Student: A tyrosine on one of the target's helices lies against both CDR2 and CDR3 of this nanobody. The target is a DUF2218 domain-containing protein from Burkholderia.

Target sequence: MTARTMPNAQPAPFVSTAELTLPQADRVLFKLCKHYAIKVPVVFDEHRATVDFPYGVCRMLRTDDQLSLRCEADAADKLAQIQYVMDEHLALMSRNRQLVVEWQRA

Starting nanobody: EVQLVESGGGLVQPGGSLTLSCAASGFTFSDQSMAWYRQAPGKKRELVAGVGPVGRTLYMDSVKGRFTISRDNAKNSVYLQMNSLRAEDTAVYYCAAVDFIPKSYAYWGQGTLVTVSS

Here is the predicted structure of the unmutated complex.
Amino acid sequence: MTARTMPNAQPAPFVSTAELTLPQADRVLFKLCKHYAIKVPVVFDEHRATVDFPYGVCRMLRTDDQLSLRCEADAADKLAQIQYVMDEHLALMSRNRQLVVEWQRA
Amino acid sequence: EVQLVESGGGLVQPGGSLTLSCAASGFTFSDQSMAWYRQAPGKKRELVAGVGPVGRTLYMDSVKGRFTISRDNAKNSVYLQMNSLRAEDTAVYYCAAVDFIPKSYAYWGQGTLVTVSS
């Protein structure tokens, strides 16, 4: 009889970050969080947000018109999914289809 | 009732091209993320490409540079242009309406077969 031993492997989090300057970043953050909150858990105020996607988490910090993003997932494809969703919705909420988010792997 | 109808599948030689089309009805198409999935025999259905309401796209690495997803909101249609086709692209291709935020609730078409063979 072989006892199963749970592996003590914590997946190294896959992390990416981005920094943006957005006109009216306070309105963009608010609209983004309200939209996400319809569908997934979001905790936010005028400066900070945490979005809890089924496939990972995105944290945001606003200082004036600067928005700092940090996304974490337990797999590379899941991290890419968060980045895709963020890219699409930042473009939508800022009314800028040409918006480019420069993600950096941490 | 949501309906997604795929067309454009067929037999093509390696290196060839096909365009798949998907006509959608029964929902507000311009607000909806759309995707193409595929399922090869003996494999799980997998995402090929997606396109959101703003028009941003997502591709599997294996098709990036060869496949292009697009949408035409006036025609309630999504397309998959497939170039430089390879034998491993052989699969049934499905159009889907998806919500990428929770990554859930897809409506599926019946599929269109693409066979890449010499």
């Amino acid at each position: 009889m072989t006892a199963r031993t749970m592996p003590n492997a914590q997946p190294a989090p896959f992390v990416s970050t981005a920094e943006l300057t957005l006109p009216q970043a306070d309105r963009v953050l608010f609209k983004l969080c309200k939209h996400y909150a319809i569908k997934v858990p979001v905790v936010f105020d005028e400066h900070r947000a945490t979005v809890d996607f089924p496939y990972g988490v995105c944290r945001m910090l606003r200082t004036d018109d600067q928005l700092s993003l940090r996304c974490e997932a337990d797999a590379a494809d899941k991290l890419a999914q968060i980045q895709y969703v963020m890219d699409e919705h930042l473009a939508l909420m800022s009314r800028n289809r040409q918006l480019v988010v420069e993600w950096q792997r941490a | 009732e949501v309906q997604l109808v795929e067309s454009g599948g067929g037999l093509v030689q390696p290196g060839g091209s096909l365009t798949l089309s998907c006509a959608a009805s029964g929902f507000t198409f311009s607000d909806q993320s759309m995707a193409w999935y595929r399922q090869a025999p003996g494999k799980k259905r997998e995402l090929v490409a997606g396109v959101g309401p703003v028009g941003r796209t997502l591709y599997m690495d294996s098709v990036k540079g060869r496949f292009t997803i697009s949408r035409d909101n006036a025609k309630n249609s999504v397309y998959l242009q497939m170039n430089s086709l390879r034998a491993e692209d052989t699969a049934v291709y499905y159009c889907a309406a998806v919500d990428f935020i929770p990554k859930s609730y897809a409506y599926w078409g019946q599929g269109t077969l693409v066979t890449v063979s010499s």

How do they meet?

Tutor: That tyrosine is the target's Y84. CDR2 also reaches target E88 and R97, while CDR3 reaches K39 and Y55. All structures and outcomes here are computed, not measured. Each trial alters the best design so far, which we call the reference.

Student: The first trial is G52R in CDR2, where the glycine's backbone hydrogen-bonds to target Y84. Is it predicted to improve recognition of the target?

Tutor: No, predicted recognition worsens greatly, and the model finds no reliable way to seat the binder. Probably there is no room for a side chain where the backbone comes so close to the target.

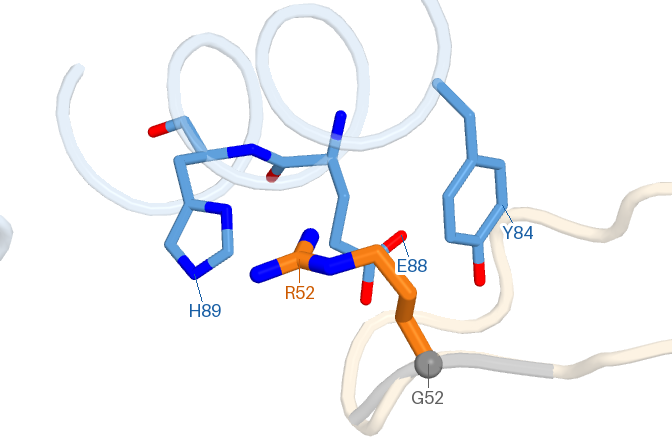
G52R overlaid on the earlier pose, with the old residue gray, the new one orange, and target Y84, E88 and H89 blue. Dashes in these pictures mark polar contacts in a single prediction; the text counts only contacts that most of the models share.

Student: The binder's S33, in CDR1, has no consistent contact with the target. What happens to predicted binding in the S33D variant?

Tutor: It likely goes up. The aspartate hydrogen-bonds to target Y84, which seems to outweigh sitting near the negative charge of target E88. Elsewhere, binder P53, P102 and K103 gain contacts with target R97, K39 and Q81, respectively, while binder R56 loses hydrogen bonds to Y84 and D87. This variant becomes the reference.

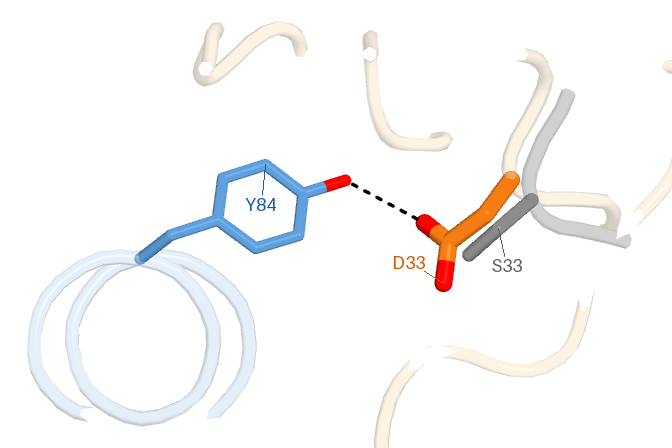
S33D beside target Y84.

Student: R56 in CDR2 rests against target Y84, D87 and E88. Its backbone hydrogen-bonds to E88, and its side chain to the backbone of target R97 and L99. True or false: with R56E, the binder is no longer expected to bind as well as the reference.

Tutor: True, it is expected to bind far less well, and no dependable complex emerges. Glutamate cannot donate hydrogen bonds to backbone carbonyls, and the target's D87 and E88 probably repel it.

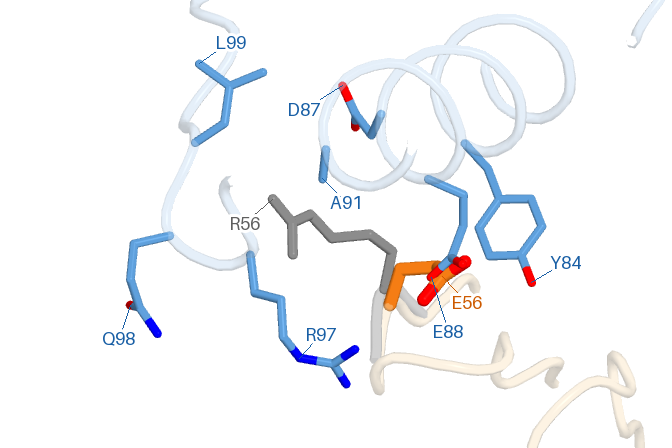
R56E overlaid on the earlier pose, with target Y84, D87, E88, R97 and L99.

Student: L58 in CDR2 sits against target A80, Q81 and Y84. Would you classify L58W as affinity-enhancing, affinity-reducing or neutral in the predictions?

Tutor: Strongly affinity-reducing in the predictions, with the binder's placement left uncertain. Tryptophan is hydrophobic too, but its rigid rings may be too large for this patch of helix.

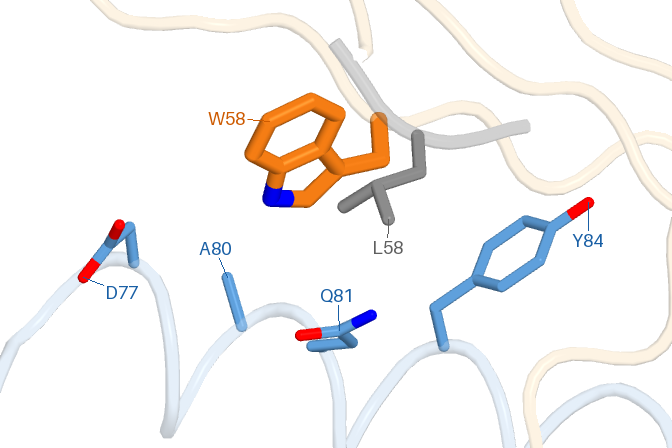
L58W with target D77, A80, Q81 and Y84.

Student: G52N puts a smaller side chain than arginine on the binder glycine that bonds to target Y84. Suppose I claim that it and the reference have about equal predicted binding. True or false?

Tutor: False; the variant is predicted to bind far worse and has no trustworthy pose. Since a neutral, modest side chain also fails, crowding is a likelier cause than charge.

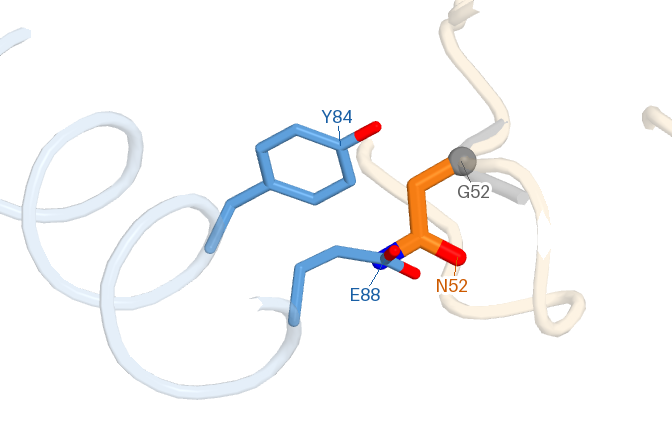
G52N overlaid on the earlier pose, beside target Y84 and E88.

Student: L58D replaces the binder leucine touching target A80, Q81 and Y84. Is it a predicted gain-of-affinity substitution?

Tutor: No, computed affinity falls steeply, and the model cannot settle on a complex. Aspartate presumably gives up the nonpolar contact and puts a charge where shedding water is costly.

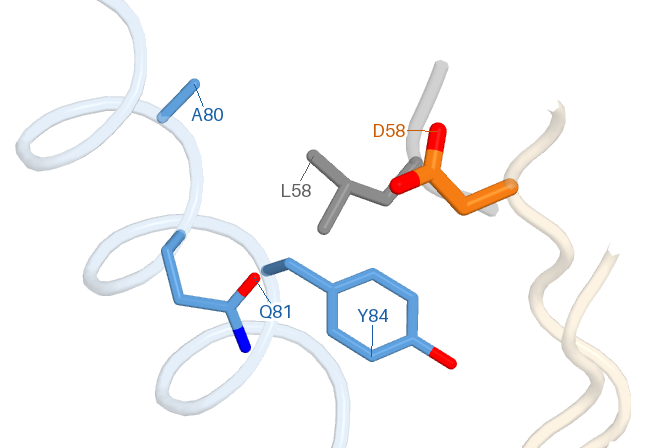
L58D with target A80, Q81 and Y84.

Student: F100 in CDR3 leans on target Y84, and its backbone hydrogen-bonds to target Y55 and Q81. Does F100W confer better recognition in the model?

Tutor: No, modelled recognition is much worse. With no credible pose to inspect, I can only suggest that the larger ring fits poorly beside Y84.

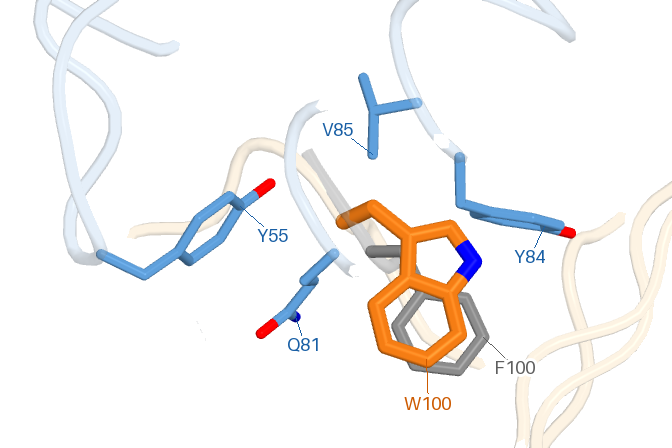
F100W among target Y55, Q81, Y84 and V85.

Student: K103 in CDR3 lies against target Y55 and Q81 and hydrogen-bonds to the latter. What happens to predicted binding with K103G?

Tutor: It likely rises, although glycine only grazes those residues, so the contacts do not explain the gain. Perhaps holding a long, charged lysine there costs more than it returns. The reference now carries S33D and K103G.

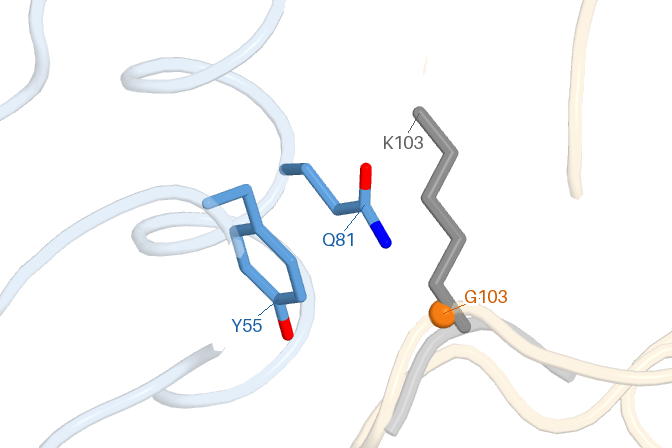
K103G beside target Y55 and Q81.

Student: R56D replaces the binder arginine that spans target D87 and E88 and the backbone of R97 and L99. True or false: predicted binding falls short of the reference.

Tutor: True, by a wide margin, and no convincing arrangement appears. As with glutamate, the likely trouble is an acid facing acids, with no side-chain donor for the target's loop.

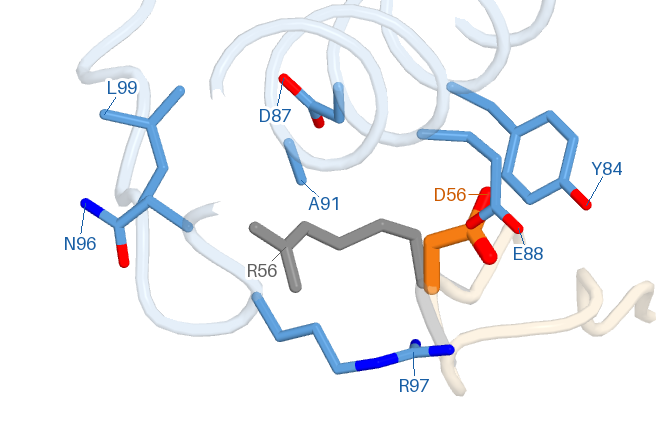
R56D overlaid on the earlier pose, with target Y84, D87, E88, R97 and L99.

Student: V54 in CDR2 nestles among target E88, L92 and R97, with backbone hydrogen bonds to E88 and R97. How do you classify the predicted effect of V54Y on affinity?

Tutor: As a large predicted reduction. Tyrosine keeps only a contact with R97, and binder R56 loses its hydrogen bonds to target E88, R97 and L99. The bulky ring probably pries CDR2 away.

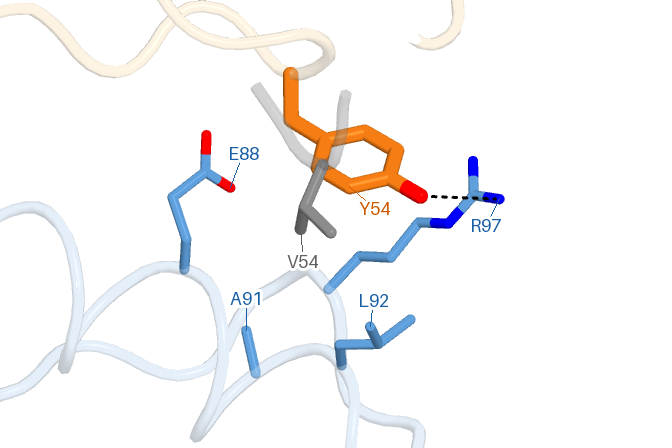
V54Y with target E88, A91, L92 and R97.

Student: D99 in CDR3 touches target K39 and forms a salt bridge with it. My claim is that D99Y and the reference bind about equally in the model. True or false?

Tutor: False; modelled binding is far worse. Tyrosine lies against target I38 and K39, but the salt bridge is gone and the binder shifts. Despite some new contacts, binder D33 trades target Y84 for H89, and binder R56 lets go of target R97. The charge pair may help hold the whole interface in register.

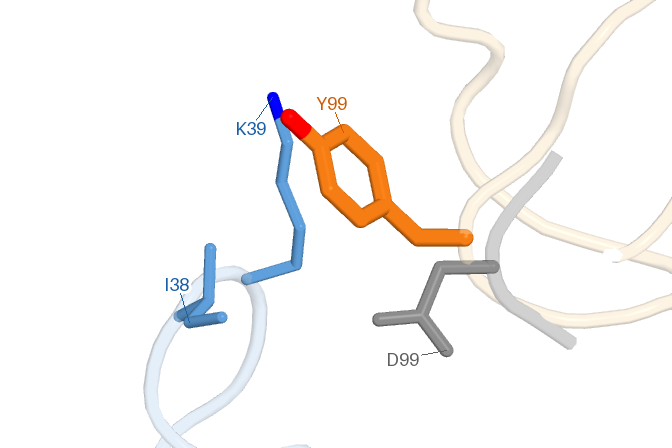
D99Y near target I38 and K39, with the old binder overlaid on the new pose.

Student: The binder's D33 hydrogen-bonds to target Y84 but sits near the like charge of E88. Is D33W expected to be a gain-of-affinity substitution?

Tutor: No, expected affinity drops sharply. Tryptophan contacts target Y84, E88, H89 and L92, yet the side-chain hydrogen bond goes, as do backbone bonds from binder V54 to E88 and binder F100 to Q81. The added bulk seems to disturb the neighbouring loops.

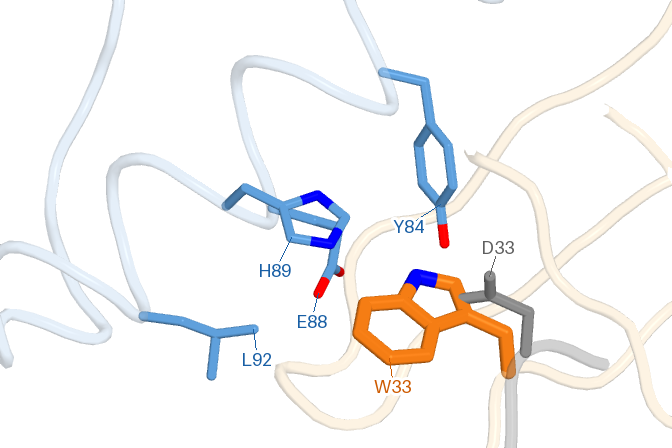
D33W among target Y84, E88, H89 and L92.

Student: F100W comes up again, now with glycine at binder position 103. The phenylalanine still touches target Y84, with backbone bonds to Y55 and Q81. Does the substitution improve predicted recognition here?

Tutor: No, predicted recognition worsens. Tryptophan touches target Q81, Y84 and V85 but loses the backbone bond to Q81. Binder R56 gains a salt bridge to target E88, while binder V54 loses its backbone bonds to E88 and R97. Accommodating the larger ring apparently unsettles CDR2.

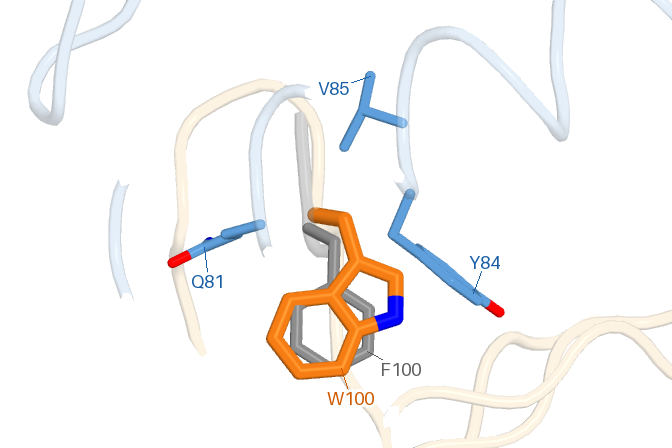
F100W with target Q81, Y84 and V85.

Student: L58N puts a neutral amide where the binder's leucine meets target A80, Q81 and Y84. What happens to computed binding?

Tutor: It likely goes far down, and the binder has no well-defined position. Alongside tryptophan and aspartate, this suggests that the spot needs both leucine's size and its nonpolar character.

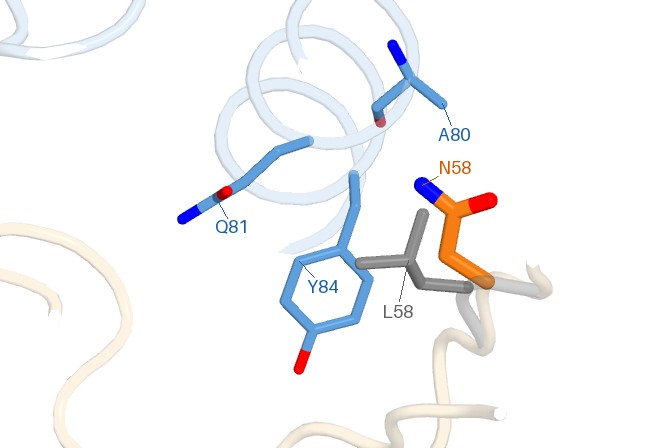
L58N overlaid on the earlier pose, with target A80, Q81 and Y84.

Student: T57 in CDR2 only brushes target Y84. True or false: with T57G, the binder is predicted to bind less well than the reference.

Tutor: False; it is predicted to bind about as well. Glycine also just brushes Y84. Binder D33 loses its bond to that tyrosine, and binder R56 swaps some packing for a backbone bond to it. The threonine side chain seems to contribute little, and the reference stays unchanged.

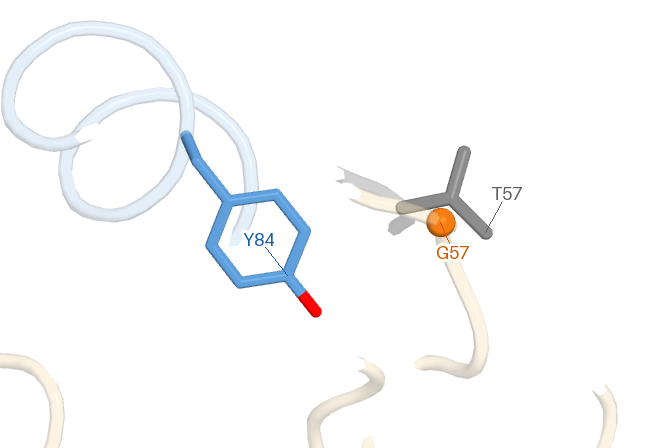
T57G beside target Y84.

Student: P102 in CDR3 rests on target K39. I claim that P102W leaves predicted binding about equal to the reference. True or false?

Tutor: False; predicted binding is worse. Tryptophan only skims target K39, P54 and Y55, though binder I101 gains contact with target F53. Proline's compact ring may both fit better and steady the loop.

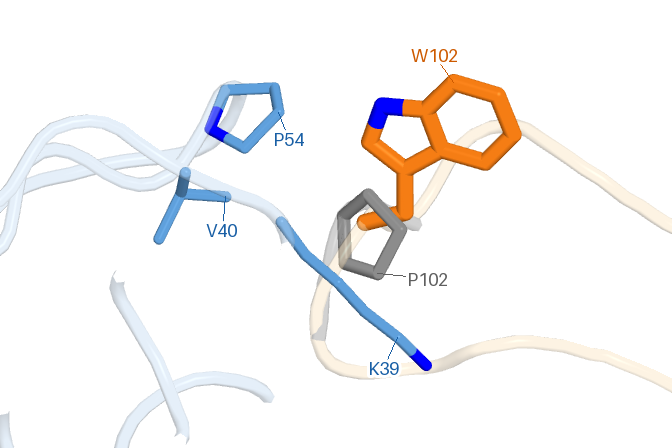
P102W with target K39, V40 and P54.

Student: In this reference, P53 in CDR2 makes only glancing contact with target E88 and R97. Is P53I a gain-of-affinity substitution in the model?

Tutor: No, it reduces modelled affinity. Isoleucine's backbone hydrogen-bonds to E88, and that of binder R56 to target Y84. However, binder D33 loses its bond to Y84, and binder L58 comes off target A80 and Q81. Proline probably matters by shaping the loop.

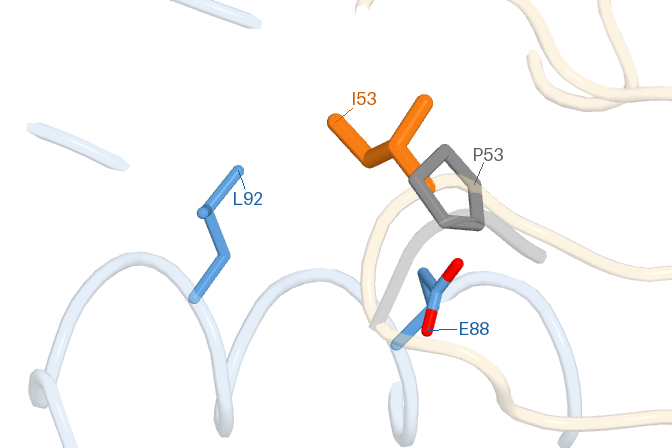
P53I beside target E88 and L92.

Student: V54R replaces the binder valine tucked among target E88, L92 and R97. Does it confer better predicted recognition?

Tutor: No, predicted recognition is far worse. Both the new arginine and binder R56 form salt bridges with E88, but valine's packing and backbone bonds vanish, as do the hydrogen bonds from R56 to E88 and R97. As with tyrosine, a large side chain seems to spoil a close fit, and opposite charges do not make up for it.

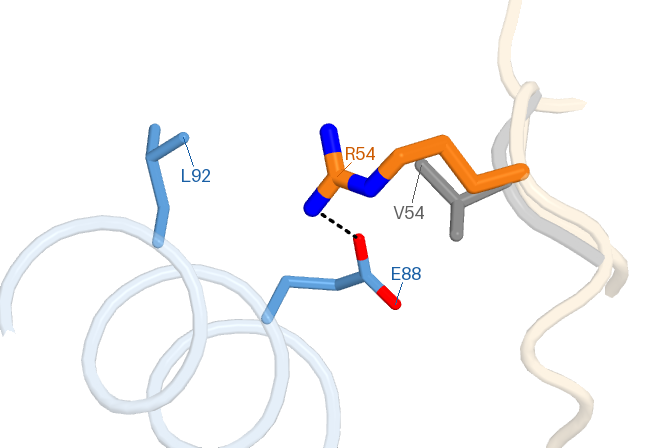
V54R near target E88 and L92, with the old binder overlaid on the new pose.

Student: The binder's G103 hardly reaches target Y55 and Q81. What happens to predicted binding in the G103N variant?

Tutor: It likely goes up. Asparagine lies against Y55 and hydrogen-bonds to Q81, plausibly recovering what lysine offers without its length or charge. This substitution is carried forward.

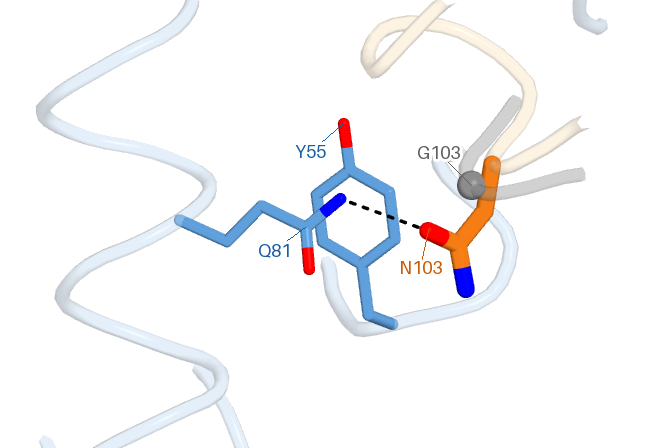
G103N beside target Y55 and Q81.

Student: Which design ranks highest overall?

Tutor: The one that differs from the start by S33D and K103N. Its predicted binding is far better than the start's, and its interface is modelled with confidence.

Its sequence: EVQLVESGGGLVQPGGSLTLSCAASGFTFSDQDMAWYRQAPGKKRELVAGVGPVGRTLYMDSVKGRFTISRDNAKNSVYLQMNSLRAEDTAVYYCAAVDFIPNSYAYWGQGTLVTVSS

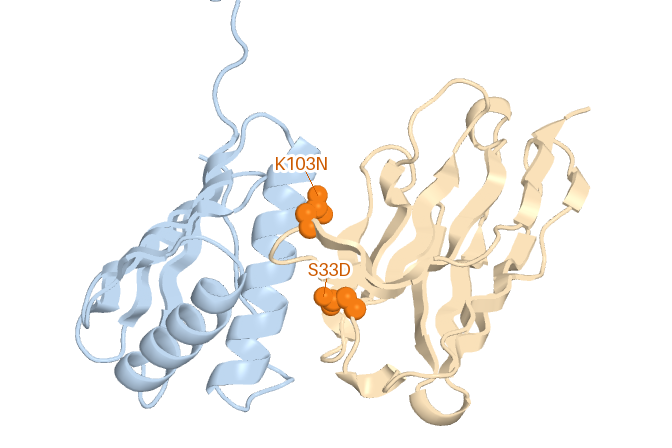
The whole final complex, with the target pale blue, the binder pale orange and the side chains that differ from the start as orange spheres.

Student: So what does this target want from a binder?

Tutor: The predictions favor a close fit around target Y84, using the binder's glycine at 52, leucine at 58, phenylalanine at 100 and a small hydrogen-bonding aspartate at 33. Toward target E88 and the R97 loop, they favor proline at 53, a compact valine at 54 and arginine at 56, whose donors reach the target's backbone.

In CDR3, they favor an acid at 99 for target K39, proline at 102, and a short, neutral amide at 103 for target Y55 and Q81. Binder I101 sits against target Y36, K39, V40 and H89, though no trial tests it.

They disfavor adding a side chain at binder position 52, acids at 56, polar or oversized residues at 58, and extra bulk at 33, 54, 99, 100 or 102. Here, new contacts from a large side chain appear not to repay the hydrogen bonds and close packing they displace.